Scientist: The target is a nuclear transport factor 2 family protein from Kitasatospora, or possibly one domain of it.

Its sequence is: MAADLSPTDAEQIRQLLARFPHAFDNADTRALGEVFTADGVLELARTGAVFSGLEKIRVFSRDLGSRSPDQHTLDSVLTVEPDGTVRGHSRYLAIQLDGTVHNGDWFDVYVRTGDGWRIAHRRSVPRYPLRAGEA

The starting design, an 85-residue minibinder, is: MSKKEKIKEALKEAYEEALKEAGLEPLDDPEIYEDFYGDPDIAQMLVRVFDAYEKNGYEVNPEDELYEKIKKKAEKLAEEKIKKL

Predicted complex (target, then binder):
């Protein structure tokens, strides 16, 4: 029998999902500590790049800087696995510096800490536009 | 070759040159520009610099002088190559 997520926890996770682009897209590296766990992982599926640890995620966000896209978390579906693991599947929409649009999926694992909910793992899987050879 | 493809090649060359000048090996990866955001730009090259630096056995942190030197060199080379297109 799967455990259900309380309405309060679900709302807190949706707030967390909104905080991600506010922090990441603005290179707000302090705020990223309120989004990811210290050992959090950001995985970019198209390239296979993996940023293991909050400090690497901070450096990645900082280096993107003003070239970061404006990202929007959309239509998140939250599930609780029988072992208590909390997962999310969100759509994202990203507006690039030049005004073009990119979208995809975020597959997340969340954990509750003493200071609130955090992302423990995010796998980012782009959809459109397709790369050559992906159709 | 389109302007985007020329920029992608310039970014690849800049990344490879900056790493080699630091004595590090670029990743054996045929795709320097990865379409994370749907457009070639310096940000994608910096992702590759980050990965290559760590694959050569270094750890990145905010105070890492060697990483910063490689990053700045790659950016400068990329800008110079793109201006010539």
């Amino acid at each position: 029998m799967a455990a259900d997520l309380s309405p309060t926890d679900a709302e807190q996770i949706r707030q967390l999902l909104a905080r991600f682009p506010h922090a990441f897209d603005n290179a707000d590296t302090r705020a990223l500590g309120e989004v990811f766990t210290a050992d959090g992982v950001l995985e970019l599926a198209r390239t296979g790049a993996v940023f293991s640890g909050l400090e690497k995620i901070r450096v990645f966000s900082r280096d993107l800087g003003s070239r970061s896209p404006d990202q929007h978390t959309l239509d998140s579906v939250l599930t609780v696995e029988p072992d208590g693991t909390v997962r999310g599947h969100s759509r994202y929409l990203a507006i690039q510096l030049d005004g073009t649009v990119h979208n995809g999926d975020w597959f997340d694992v969340y954990v509750r800490t003493g200071d609130g909910w955090r992302i423990a793992h995010r796998r980012s899987v782009p959809r459109y536009p397709l790369r050559a050879g992906e159709a | 070759m389109s302007k985007k493809e020329k920029i992608k090649e310039a970014l690849k060359e800049a990344y490879e040159e900056a790493l080699k000048e630091a004595g590090l090996e670029p990743l054996d990866d045929p795709e320097i520009y990865e379409d994370f955001y749907g457009d070639p730009d310096i940000a994608q090259m910096l992702v590759r610099v980050f990965d290559a630096y760590e694959k050569n056995g270094y750890e990145v942190n905010p105070e890492d002088e060697l990483y910063e030197k490689i990053k700045k060199k790659a950016e400068k080379l990329a800008e110079e190559k793109i201006k010539k297109l």

What is the site like?

Colleague: It includes a helical stretch of the target where hydrophobic Val59, Phe60 and Leu64 lie among charged Lys56, Arg62 and Asp63. Strands add Phe51 and His102, and loops add Arg46, Thr47 and Arg67. All structures and changes in binding here come from computation, not measurement.

Scientist: The first round makes Phe50→Met in the binder's second helix. What happens?

Colleague: Phe50 rests against the target's Phe51, Lys56 and Val59. The variant ranks better and becomes the running best. Met50 keeps those partners and adds the target's Phe60, perhaps because a flexible chain fits better than a ring. Elsewhere, binder Asp51 and Glu75 gain salt bridges to target Lys56 and Arg67, respectively.

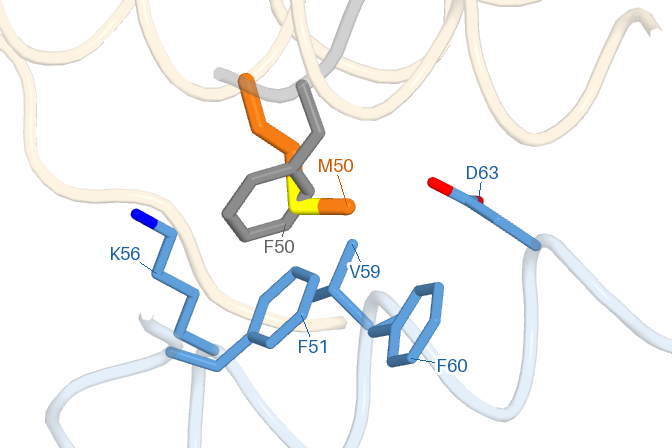
Phe50→Met, with the old side chain gray, the new one orange, and target Phe51, Lys56, Val59, Phe60 and Asp63 blue. The close-ups each come from a single predicted structure, whose polar contacts are dashed; the text goes by what most predictions agree on, which may be fewer bonds.

Scientist: What about Glu34→Leu, in a binder loop?

Colleague: Glu34 only grazes the target's Thr47. This design ranks far worse. Leu34 finds no lasting partner, and so small a change in contacts doesn't explain the drop.

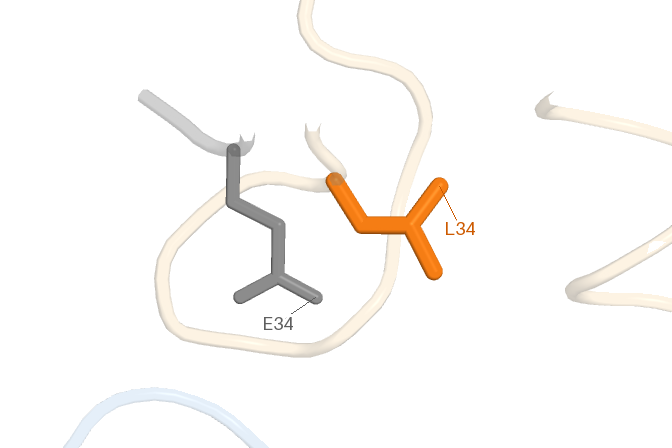
Glu34→Leu, with no target residue near enough to draw.

Scientist: And Tyr67→His, in the third helix?

Colleague: Tyr67 lies against the target's Val59 and Asp63, hydrogen bonding to the latter. The variant is expected to be a far weaker binder, and it cannot be placed reliably on the target. Histidine may be too short to serve both partners.

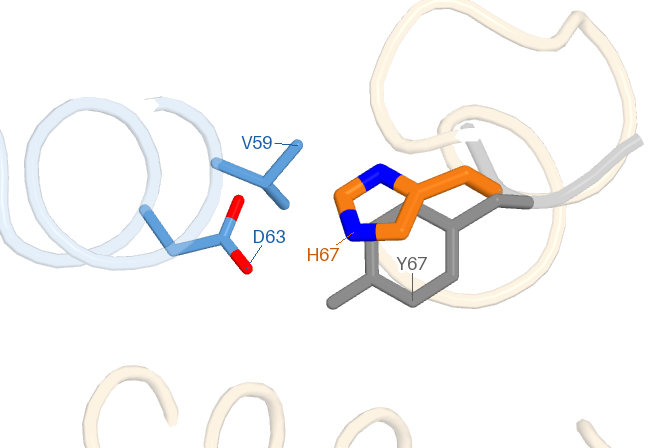
Tyr67→His, overlaid on the earlier design's pose, with target Val59 and Asp63.

Scientist: How does Met50→Tyr fare?

Colleague: Met50 touches the target's Phe51, Lys56, Val59 and Phe60. Tyrosine ranks far worse. It keeps only Lys56 and Val59, while binder Glu54 and Pro62 also lose some packing. A rigid ring with a polar tip probably cannot settle against the phenylalanines as methionine does.

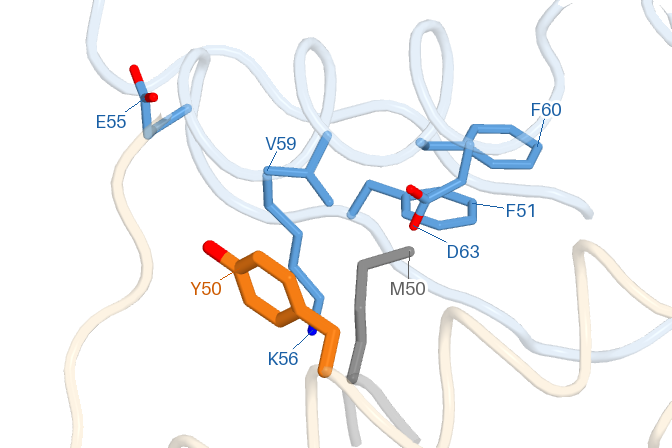
Met50→Tyr among target Phe51, Lys56, Val59 and Phe60.

Scientist: What does Glu34→Arg do?

Colleague: Again the glutamate starts with just a faint contact to target Thr47. The result ranks worse, although Arg34 meets the target's Thr47 and Ala49, so added contacts need not help. Both replacements remove a negative charge, which might matter near this arginine-rich site.

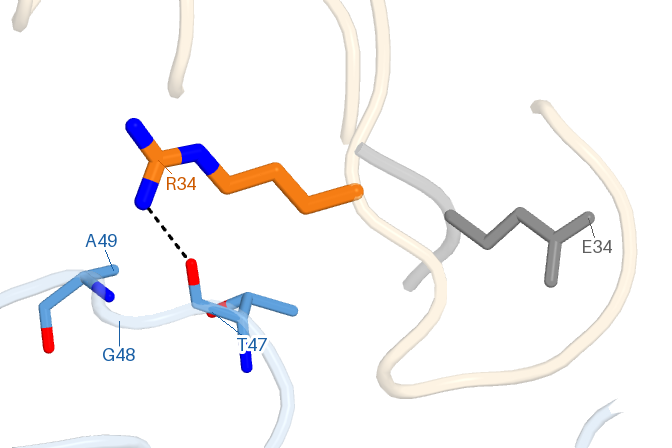
Glu34→Arg beside target Thr47, Gly48 and Ala49.

Scientist: And the pair Gln44→Ser/Asp51→Tyr, in the second helix?

Colleague: Gln44 brushes the target's Thr47, and Asp51 forms a salt bridge with its Lys56. Together the edits are expected to give a weaker binder. Ser44 has no stable contact, and Tyr51 hydrogen bonds to the backbone of target Val50. Losing the bridge may be the cost, but the two effects can't be separated.

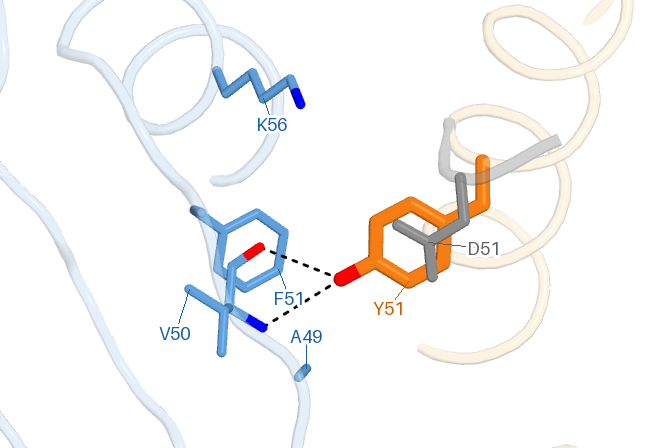
Asp51→Tyr with target Ala49, Val50, Phe51 and Lys56.

Scientist: What comes of Glu54→Lys, on the same helix?

Colleague: Glu54 lies along the target's Lys56 and pairs with its charge. The reversal ranks far worse, leaving the binding arrangement uncertain. An attraction has presumably become a repulsion between lysines.

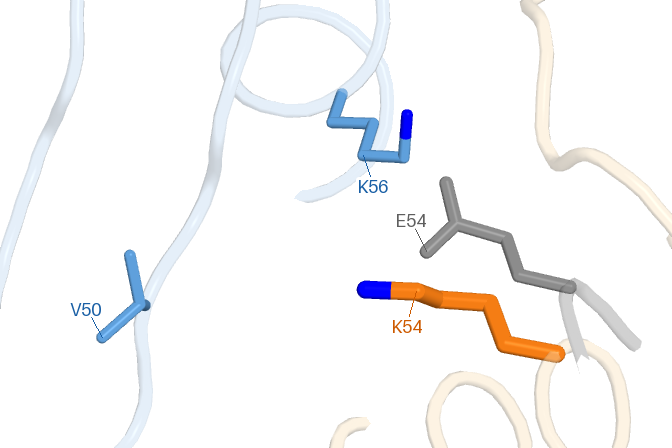
Glu54→Lys near target Val50 and Lys56.

Scientist: How about Val60→Leu/Tyr67→Phe?

Colleague: Binder Val60, in a loop, shares the target's Val59 with Tyr67, which also hydrogen bonds to target Asp63. This one is expected to be a much weaker binder, and no trustworthy complex emerges. Phenylalanine lacks the hydroxyl for that bond, and leucine may crowd Val59. Either edit or both could be responsible.

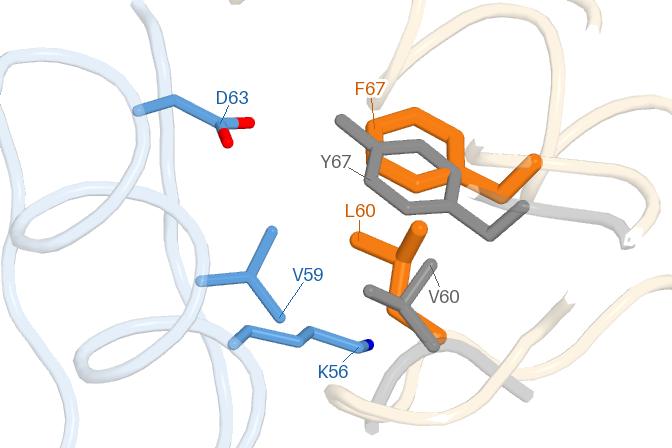
Val60→Leu/Tyr67→Phe with target Lys56, Val59 and Asp63.

Scientist: What happens with Asp51→Asn?

Colleague: Asp51 has its salt bridge to the target's Lys56. The design ranks worse, with Asn51 scarcely reaching that lysine. Asparagine is similar in size but neutral, which suggests that the charge is what counts.

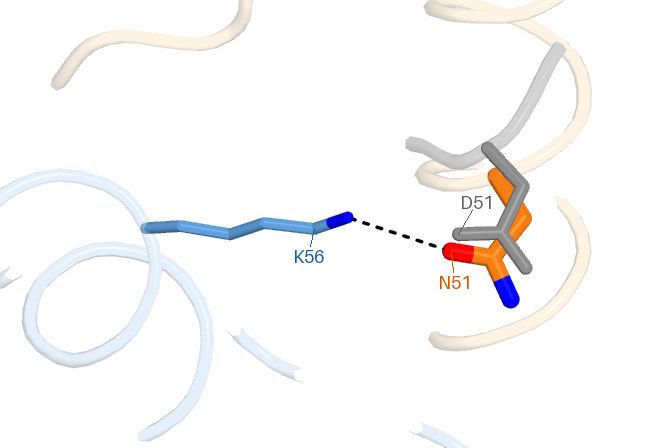
Asp51→Asn beside target Lys56.

Scientist: And Lys71→Phe, in the third helix?

Colleague: Lys71 leans on the target's Asp63 and forms a salt bridge with it. Phenylalanine ranks far worse, and its placement is unresolved. A nonpolar ring is probably a poor substitute for the acid's positive partner.

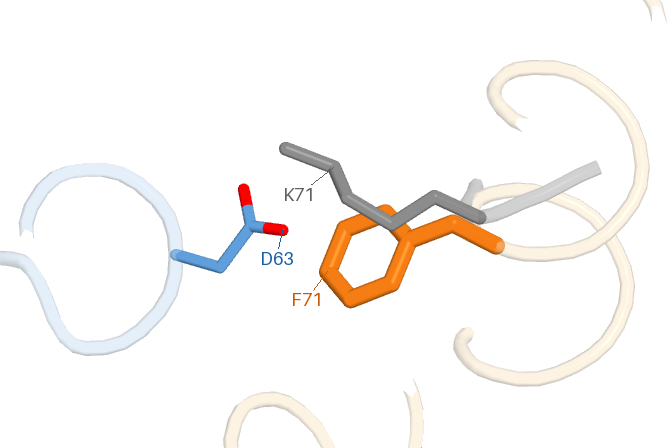
Lys71→Phe beside target Asp63.

Scientist: This round combines Tyr37→Glu/Val47→Gly. How does it do?

Colleague: Tyr37, in a loop, contacts the target's Pro69, Gln96 and His102, while Val47, in the second helix, meets its Phe51 and Phe60. A far weaker binder is expected, with no dependable model of the complex. Both edits remove packing surface, and glycine may loosen the helix, but neither can be blamed alone.

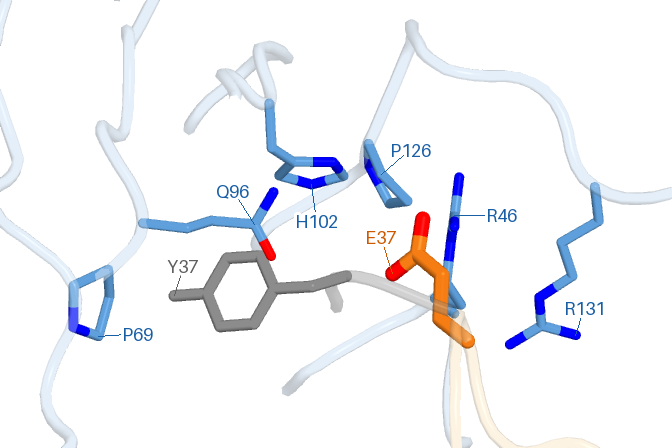
Tyr37→Glu, overlaid on the earlier design's pose, with target residues including Pro69, Gln96 and His102.

Scientist: What about Leu46→Phe, in the second helix?

Colleague: Leu46 sits against the target's Asp63. The variant is expected to be a stronger binder, so Phe46 joins Met50 in the running best. Its partner is still Asp63, so the contacts don't explain the gain, though a broader hydrophobic side chain may fill the space better.

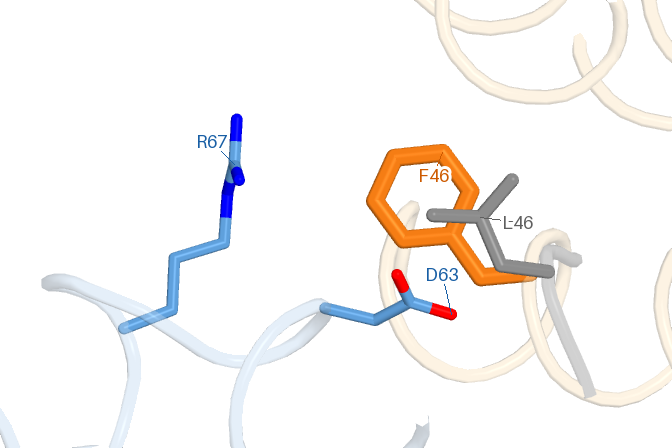
Leu46→Phe with target Asp63 and Arg67.

Scientist: And Glu54→Tyr?

Colleague: Glu54 still holds the target's Lys56 through packing and a salt bridge. Against the new running best, tyrosine ranks far worse and yields no convincing bound structure. As with lysine here, the missing negative charge is a likely cause.

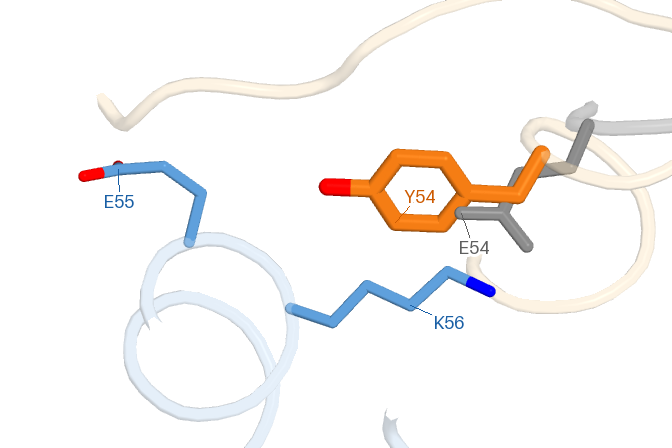
Glu54→Tyr near target Glu55 and Lys56.

Scientist: What does Phe36→Lys do?

Colleague: This loop residue nestles against the target's Arg46, His102 and Pro126, with a backbone hydrogen bond to Arg46. The edit ranks far worse. Lys36 touches His102 and Pro129 of the target but loses Arg46 and Pro126. The ring probably fits this patch better, and a positive charge may be unwelcome near arginine.

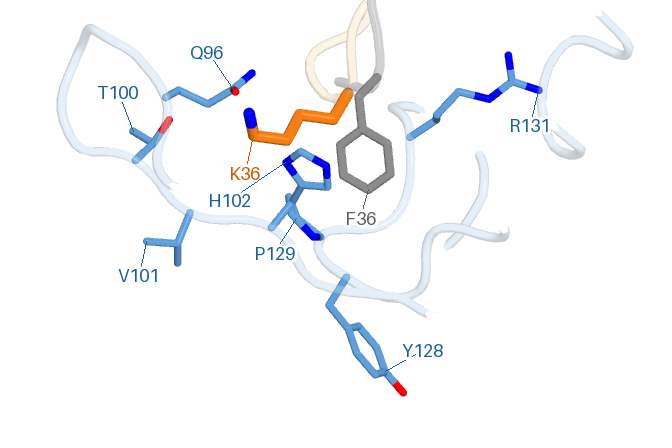
Phe36→Lys with target residues including His102, Pro129 and Arg131.

Scientist: How does Ala43→Phe/Gln44→Met fare, in the second helix?

Colleague: Ala43 hardly reaches the target's Leu64, and Gln44 only skims its Thr47. The pair ranks better, and both edits are carried forward. Phe43 spreads across the target's Asp63, Leu64 and Arg67, while Met44 settles against Thr47. The added packing seems to outweigh two losses, binder Glu75's bridge to Arg67 and binder Tyr67's packing against Asp63. Each edit's share is unknown.

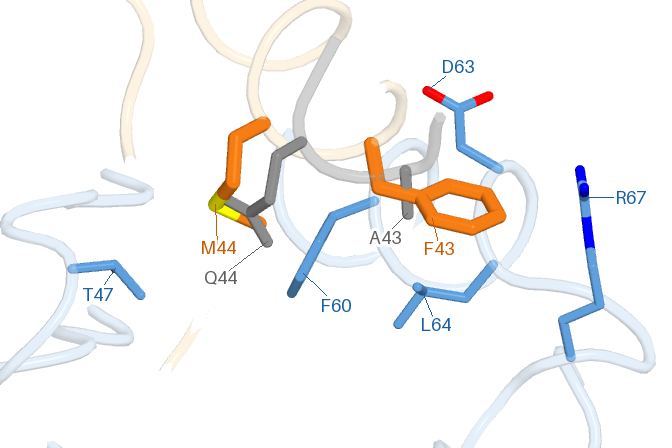
Ala43→Phe/Gln44→Met with target Thr47, Phe60, Asp63, Leu64 and Arg67.

Scientist: And Phe46→His?

Colleague: Phe46 rests on the target's Asp63. Histidine is expected to make a weaker binder, so phenylalanine stays. His46 keeps no consistent contact, perhaps because a smaller, more polar ring packs less well there.

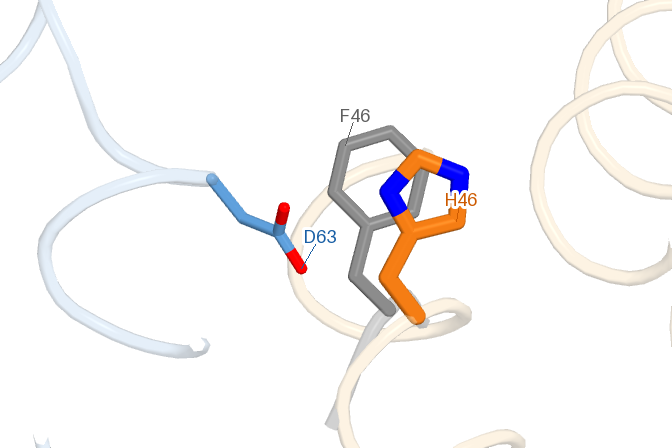
Phe46→His beside target Asp63.

Scientist: Which design is best overall?

Colleague: The one carrying Ala43→Phe/Gln44→Met/Leu46→Phe/Phe50→Met. It ranks far better than the start, and its interface is predicted with confidence, though real binding is untested.

Its sequence is: MSKKEKIKEALKEAYEEALKEAGLEPLDDPEIYEDFYGDPDIFMMFVRVMDAYEKNGYEVNPEDELYEKIKKKAEKLAEEKIKKL

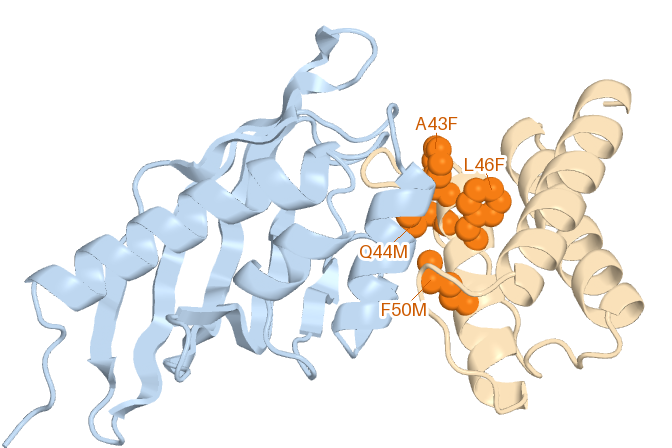
The whole final complex, with the target pale blue, the binder pale orange and the side chains that differ from the start as orange spheres.

Scientist: So what does this target want from a binder?

Colleague: The predictions favor a hydrophobic face on the binder's second helix. That means flexible Met50 against the target's Phe51, Val59 and Phe60, with binder Val47 alongside, phenylalanine at 46, and Phe43 and Met44 as a pair. In the binder's loop, they favor aromatic Phe36 against target Arg46, His102 and Pro126. Binder Tyr37 may matter too, though it is only changed together with Val47.

Around that face, they favor matched polar partners: acidic Asp51 and Glu54 for the target's Lys56, and Tyr67's hydroxyl and Lys71's positive charge for its Asp63. They argue against neutralizing or reversing those charges, and against giving the binder tyrosine at 50, histidine at 46 or 67, or lysine at 36. They also favor keeping binder Glu34 over leucine or arginine, even though it makes little contact with the target.